A binder for HypC, a protein involved in forming hydrogenases, has to cover a chemically mixed surface. Leucine and methionine side chains lie among carboxylates, a histidine and exposed backbone, and burying the nonpolar groups risks leaving their polar neighbours without water or a partner.

The target sequence was: MLPHDHPATCRGGPTRIMCLAIPMQITRIDGDTARAASRGIERDIDLMLVQDQDIALGDFVIVHVGYALQRLDPEEALATWQLLDEMDEGALGHA

The starting 84-residue minibinder was: QIEIVIRIFERVKNNLEKKISVIADAKGGKGGEEKKKHSKIFKKFKGDEALKKLKSLLKLLDDFLDFLKKKKKKKKKKKKKKKN

Computed backbone of the complex, before any changes:
């Protein structure tokens, strides 16, 4: 029952947010797609929903199902991860 | 920190609602009046399948916001502080 099992291991409630929206940092931009990374996860994402936000290298974004939804300040990205970590630890009991 | 996250996702939801509205207008227009504000978004999300996915995302965002607001209530109760 480890997180490597994608959305299939996500339950309703708090753990579903781990699949819903995670902050990632832009490492490469290629037209309407980008490469993003977060805590050892790298993936290609689609920027079409945030093209009006002037996404640049090094920016943080909320990502859902391969789509960037919102540009974040670094402080906002940190706050989001802190909340996710709190919910993940409490919900999973793994740590 | 939970207040910051709530504000982030309220912004996400508001932004997404705007984009869904733009896509819905383009879908109804048979190419005659695309509005041209976000032509790339129109091109990418014209289909029913794309619009359906975005609407499903809105529902998930609503559920998550409701959860966060309940969590904030528990924290506020613990702090016993004037913060409305």
């Amino acid at each position: 029952m480890l997180p490597h099992d994608h959305p299939a291991t996500c339950r309703g409630g708090p753990t579903r947010i781990m699949c819903l929206a995670i902050p990632m940092q832009i490492t490469r931009i290629d037209g309407d797609t980008a490469r993003a990374a977060s805590r050892g996860i790298e993936r290609d994402i689609d920027l079409m929903l945030v093209q009006d936000q002037d996404i640049a290298l090094g920016d943080f974004v909320i990502v859902h199902v391969g789509y960037a939804l919102q540009r974040l300040d670094p402080e906002e990205a940190l706050a989001t991860w802190q909340l996710l970590d709190e919910m993940d630890e409490g919900a999973l009991g793994h740590a | 920190q939970i207040e910051i996250v709530i504000r982030i996702f309220e912004r996400v939801k508001n932004n997404l609602e705007k984009k869904i509205s733009v896509i819905a207008d383009a879908k109804g227009g048979k190419g005659g009046e695309e509005k041209k504000k976000h032509s790339k978004i129109f091109k990418k999300f014209k289909g029913d399948e794309a619009l359906k996915k975005l609407k499903s995302l809105l529902k998930l965002l609503d559920d998550f916001l409701d959860f966060l607001k309940k969590k904030k209530k528990k924290k506020k109760k613990k702090k016993k502080k004037k913060k409305n």

Every structure here was predicted, and every outcome was inferred from those models without measurement. Each mutant of the binder was made from, and compared with, the best design so far, called the reference.

The first mutant, Val12Thr, Lys44Arg, Leu60Asp and Phe64Gln, was predicted to stabilize the complex and became the reference. Binder Leu60 and Phe64 had both rested on target Leu20. Now Asp60 hydrogen-bonded to target His64, while Gln64 kept the leucine contact and bonded to the backbone of target Ala21. Thr12 additionally reached target Ile62, and Arg44 preserved a salt bridge to target Asp46. The new polar pairings plausibly helped, although no mutation was tested alone.

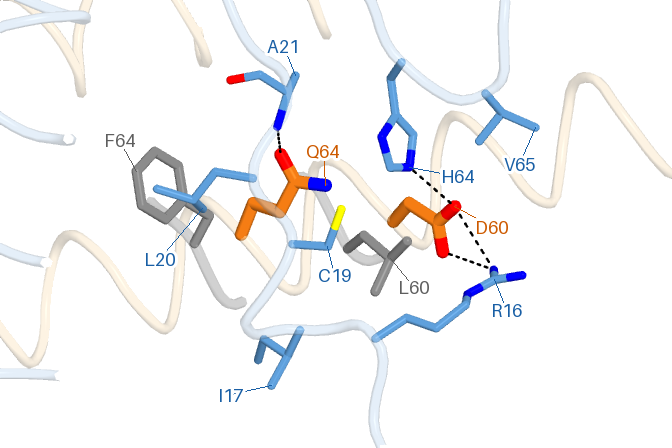
Phe64Gln and Leu60Asp are shown near target Leu20, Ala21 and His64, with old side chains gray, new ones orange and target residues blue. Each close-up shows one of several predicted models, with close polar atoms joined by dashes; the text goes by what most predictions agree on, which may be fewer bonds.

Ile4Glu, Val5Ala, Phe9Met and Asp60Leu were predicted to destabilize the complex greatly. The first three positions had covered target Ala79, Thr80, Leu83, Ala21 and Ile62. The mutant could not be placed reliably, so lost nonpolar packing, along with the lost bond to target His64, was only a likely explanation.

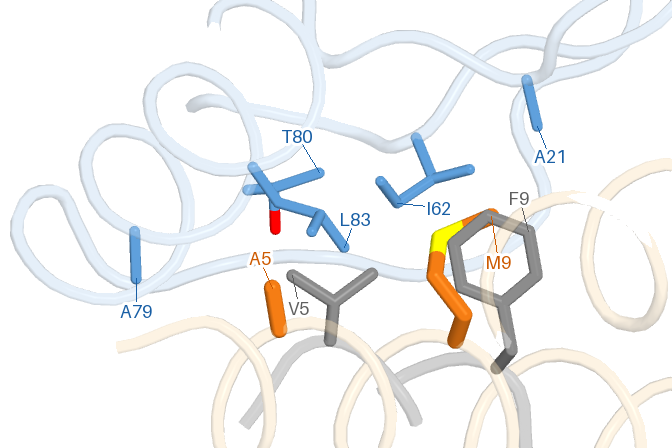
Val5Ala and Phe9Met are shown with target Ala21, Ile62, Thr80 and Leu83.

Lys19His, Arg44Gln, Asp63Asn and Lys71Arg left predicted stability about the same, and the reference stood. Salt bridges to target Asp52 and Asp46 disappeared, perhaps offset by a new one from Arg71 to target Glu86 and a hydrogen bond from Gln44 to target Asp32.

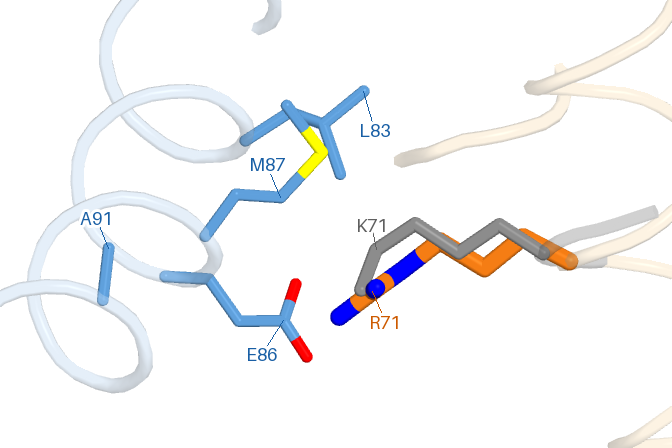
Lys71Arg is shown beside target Leu83, Glu86 and Met87.

The pair Lys71Tyr and Lys83His was predicted to stabilize the complex and was carried forward. Tyr71 lay against target Leu83 and Met87, as the lysine had, and its ring may have covered them better. Binder residue 83 made no lasting contact in either form, though its contribution could not be excluded.

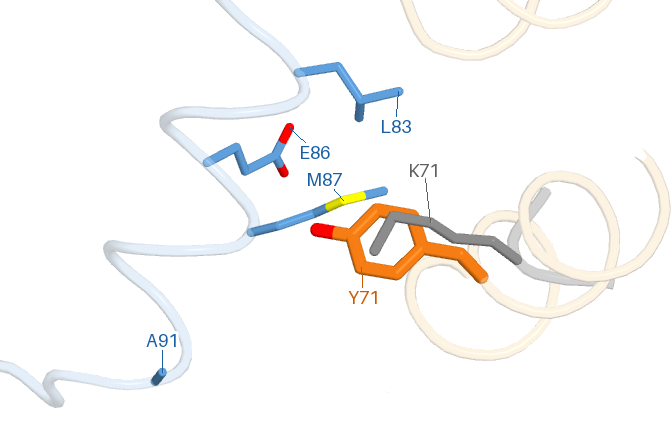
Lys71Tyr is shown beside target Leu83, Glu86 and Met87.

Ile8Met, Leu61Ile, Phe67Leu and Tyr71Phe were computed to be roughly neutral and were not kept. All four positions remained hydrophobic. Leu67 gave up target Arg11, Met18 and Leu20, whereas Met8 gained target Ile62, suggesting an even exchange of packing.

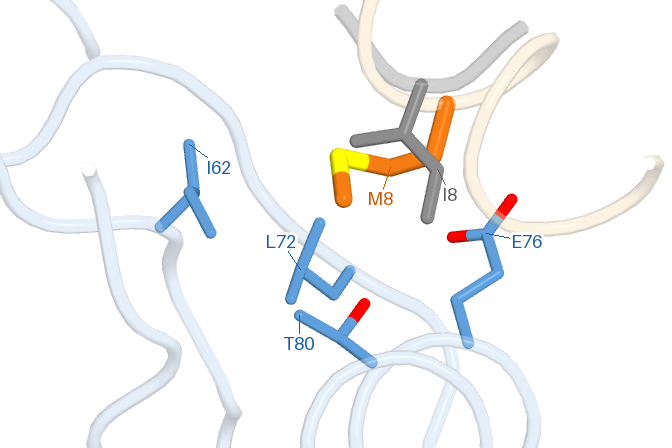
Ile8Met is shown among target Ile62, Leu72, Glu76 and Thr80.

Together, Phe9Ser, Lys19Gly, Phe45Tyr and Leu57Ile were predicted to destabilize the complex. Ser9 no longer reached target Ala21 and Ile62, and Gly19 lost both target Leu49 and the salt bridge to target Asp52. These losses apparently outweighed a new hydrogen bond from Tyr45 to target Tyr67.

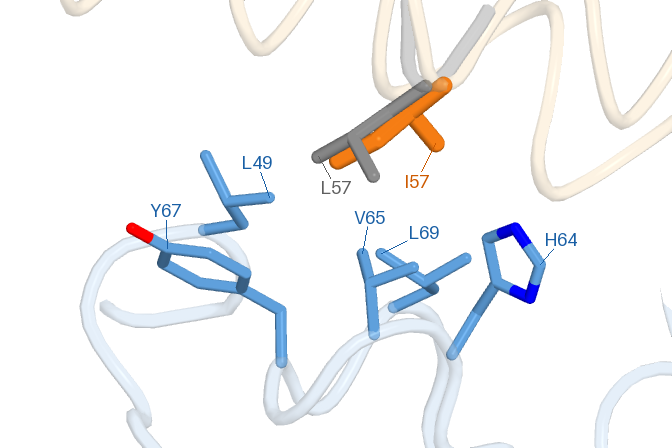
Leu57Ile is shown with target His64, Val65, Tyr67 and Leu69.

Destabilization was predicted for Asn15Asp, Arg44Gln, Asp60Tyr and Leu68Tyr. Tyr60 still bonded to target His64 and added backbone bonds, but binder Leu57 left target Val65 and Tyr67, and Gln44 could not form the bridge to target Asp46. The bulky ring at position 60 may have displaced neighbouring packing.

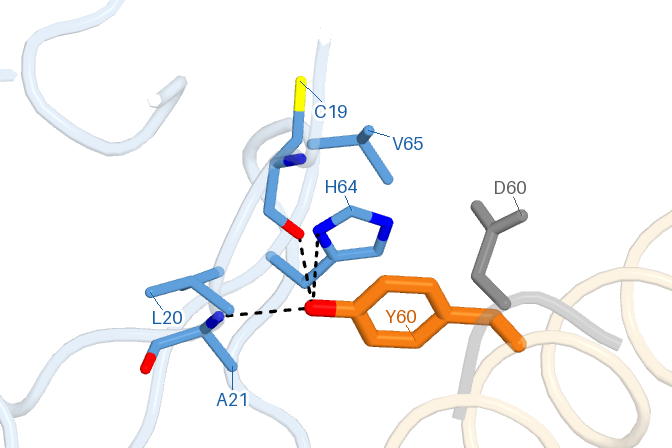
Asp60Tyr is shown near target Cys19, Ala21 and His64.

The combination Ile8Trp, Ile41Met, Asp63Tyr and Phe67Trp was predicted to destabilize the complex. Trp8 reached target Ile62 and Thr80, while binder Phe9 lost its hold on target Ala21 and Ile62, as though the two rings competed for space. Of four partners at position 67, the tryptophan retained only target Met87.

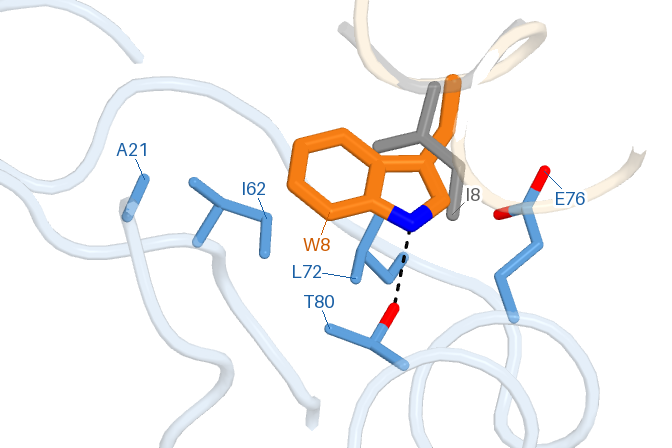
Ile8Trp is shown among target Ala21, Ile62, Leu72 and Thr80.

With Phe9Trp, Lys53Arg, Leu57His and Leu61Val, the modelled complex was destabilized. Trp9 kept the phenylalanine's partners, but positions 53 and 57 both released target Tyr67, and the shorter Val61 only grazed target Leu69. Thinner coverage of these strand residues was a plausible cause.

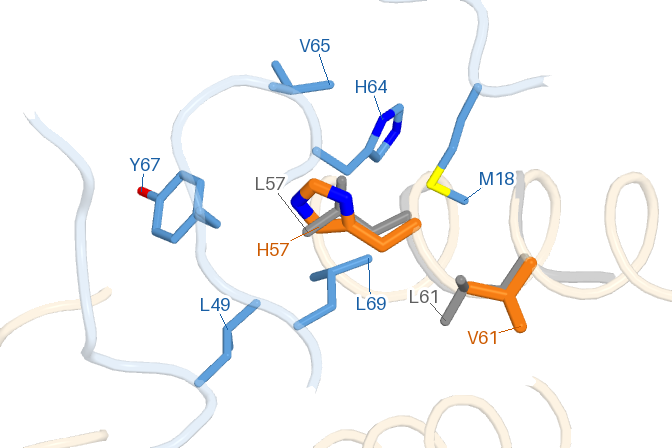
Leu57His and Leu61Val are shown with target His64, Val65, Tyr67 and Leu69.

Ile4Gln, Ile41Asn, Phe45Met and Leu57Tyr made little difference to predicted stability and were not retained. Gln4 and Asn41 loosened contact with target Ala79 and Met48, respectively, while Tyr57 added target His64 and binder Phe42 moved onto target Met48 and Leu49. The isoleucines seemed dispensable, at least with this compensation.

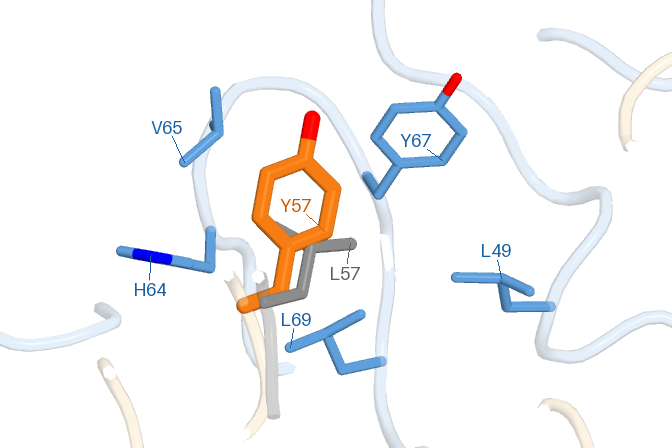
Leu57Tyr is shown beside target His64, Val65 and Tyr67.

Gln1Met, Thr12Met, Leu16Met and Phe45Leu were predicted to destabilize the complex. Met12 gained target Ile62, but Met16 scarcely reached target Leu49, on which the leucine had rested. Leu45 lost target Leu49 and Tyr67, so the weakness probably lay around this nonpolar patch.

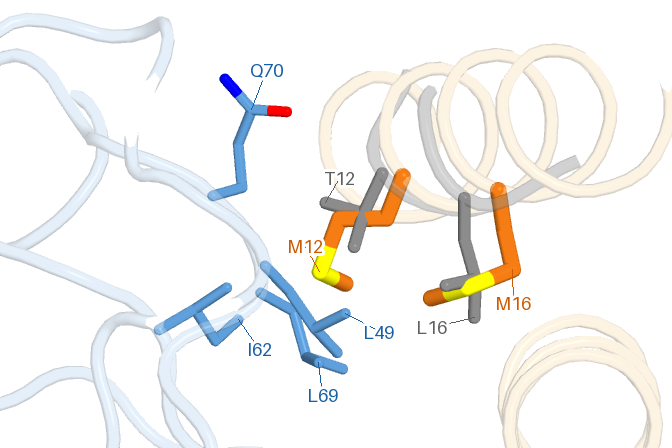
Thr12Met and Leu16Met are shown with target Leu49, Ile62, Leu69 and Gln70.

The mutations Ile2Asp, Ile41Thr, Gln64Phe and Leu68Met destabilized the predicted complex. Asp2 replaced packing against target Leu83 with a negative charge near target Glu86. Phe64 could not reproduce the glutamine's bonds to the backbone of target Cys19 and Ala21. Either repulsion or unpaired backbone could have been responsible.

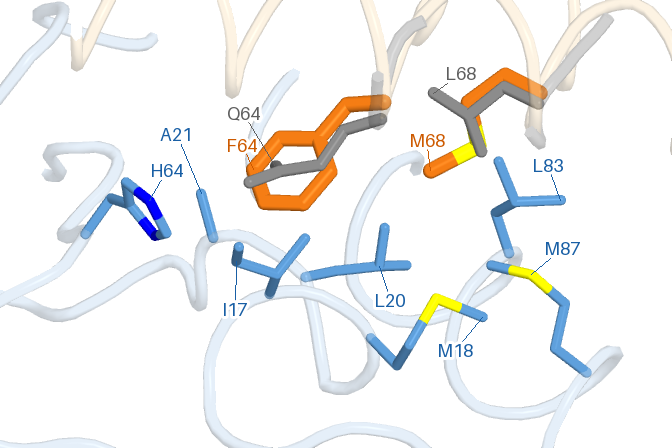
Gln64Phe and Leu68Met are shown near target Leu20, Ala21, Leu83 and Met87.

For Arg44Lys, Lys53Met, Gln64Tyr and Tyr71Phe, the prediction was a destabilized complex. Lys44 and Phe71 preserved the existing contacts, but Met53 left target Tyr67. Tyr64 forfeited the backbone bonds, and nearby binder Phe67 lost target Met18 and Leu20, again suggesting that a ring suited position 64 less well than an amide.

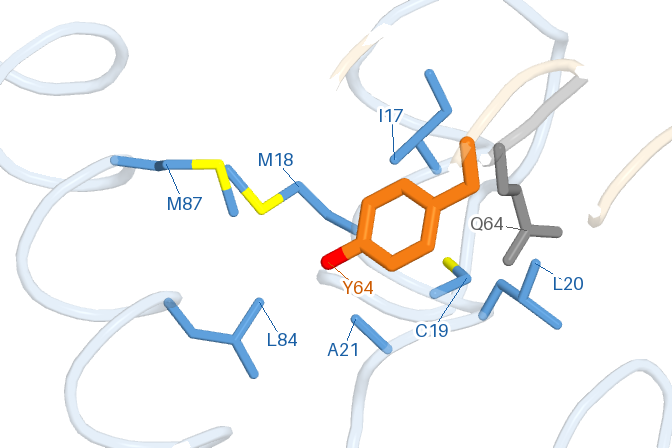
Gln64Tyr is shown with target Met18, Cys19, Leu20 and Ala21.

Ile2Lys, Arg11Glu, Phe67Trp and Leu68Arg were predicted to destabilize the complex severely. Reversing the charge at binder position 11 removed a salt bridge to target Glu76 and a bond to the backbone of target Arg71. Arg68 put a charged side chain against nonpolar target Leu83. A new bridge from Lys2 to target Glu86 apparently could not compensate.

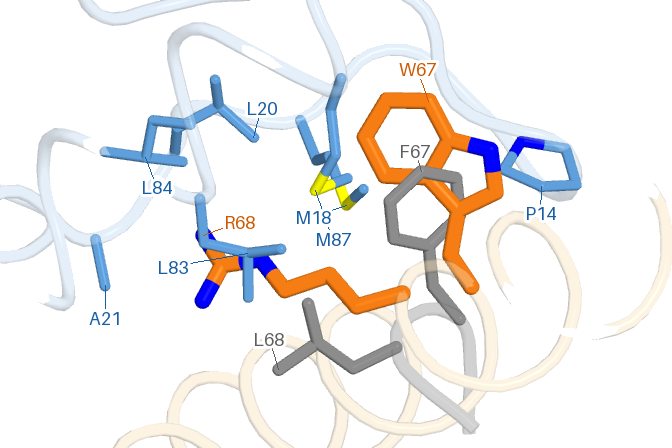
Phe67Trp and Leu68Arg are shown near target Pro14, Met18, Leu83 and Met87.

Gly47Ser, Phe67Met, Leu68Phe and Lys78Leu were predicted to stabilize the complex, and this mutant became the reference. Where Leu68 had only brushed the target helix, Phe68 settled against its Leu83, Leu84 and Met87. Met67 retained target Met18, Leu20 and Met87, and Tyr71 gained a hydrogen bond to target Glu86. Positions 47 and 78 had no persistent contacts, making fuller coverage of the helix the likeliest explanation.

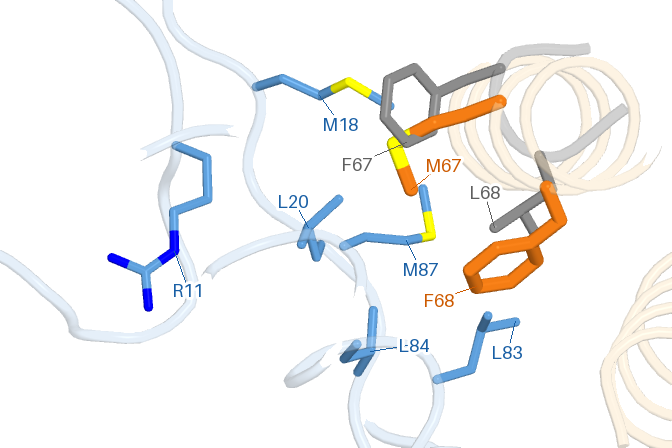
Phe67Met and Leu68Phe are shown with target Met18, Leu20, Leu83, Leu84 and Met87.

Val5Ile, Asn15Leu, Lys19Pro and Asp63Thr brought a large predicted destabilization. Ile5 kept the valine's partners, but Leu15 lost the hydrogen bond to target Gln70, and Pro19 lost every link to target Leu49 and Asp52. Proline, lacking a backbone NH, may also have disturbed the binder's first helix.

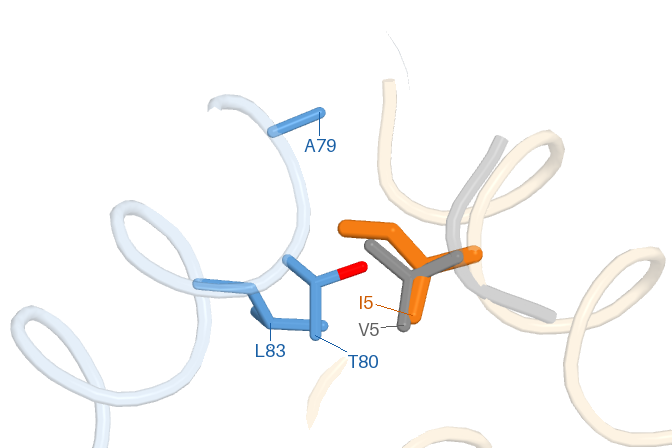
Val5Ile is shown beside target Ala79, Thr80 and Leu83.

Leu16Glu with Phe45Gln was predicted to destabilize the complex greatly. Both original side chains had covered target Leu49, and neither replacement did, although Gln45 hydrogen-bonded to target Tyr67. Binder Lys19 also lost its bridge to target Asp52. The polar pair seemed a poor substitute for hydrophobic cover.

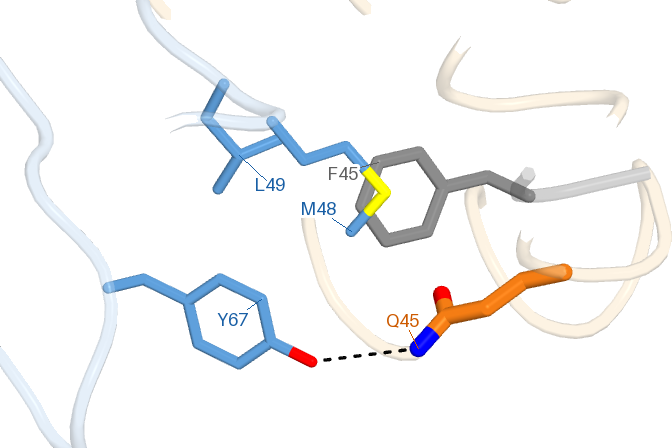
Phe45Gln is shown with target Met48, Leu49 and Tyr67.

The best design therefore carried Val12Thr, Lys44Arg, Gly47Ser, Leu60Asp, Phe64Gln, Phe67Met, Leu68Phe, Lys71Tyr, Lys78Leu and Lys83His. Its interface was modelled with confidence, and its complex was predicted to be far more stable than the starting one.

Its sequence was: QIEIVIRIFERTKNNLEKKISVIADAKGGKGGEEKKKHSKIFKRFKSDEALKKLKSLLKDLDDQLDMFKKYKKKKKKLKKKKHN

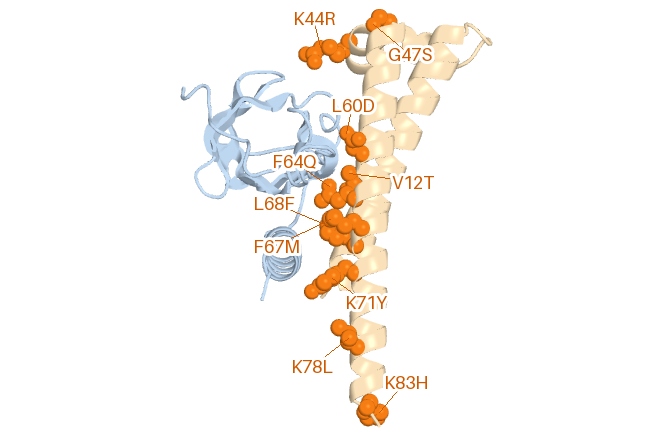
The final complex is shown with the target pale blue, the binder pale orange and the mutated side chains as orange spheres.

Overall, the predictions favored hydrophobic cover at three places: binder Phe9 on target Ala21 and Ile62; binder Leu16, Phe45, Leu57 and Leu61 across target Leu49, Tyr67 and Leu69; and binder Val5, Met67, Phe68 and Tyr71 along the target helix bearing Leu83 and Met87. Beside target His64 and the Ala21 backbone, they favored the modestly sized polar side chains of binder Asp60 and Gln64. Binder Asn15 paired with target Gln70, and basic residues at binder positions 11, 19 and 44 met target Glu76, Asp52 and Asp46, although the last two bridges could be traded for other contacts.

Because mutations came in groups, these preferences remained inferences. The predictions disfavored mutants that placed charges against the nonpolar patches, acids near the target's glutamates, proline in the first helix, rings at positions 60 and 64, or tryptophans where smaller hydrophobic residues already fitted.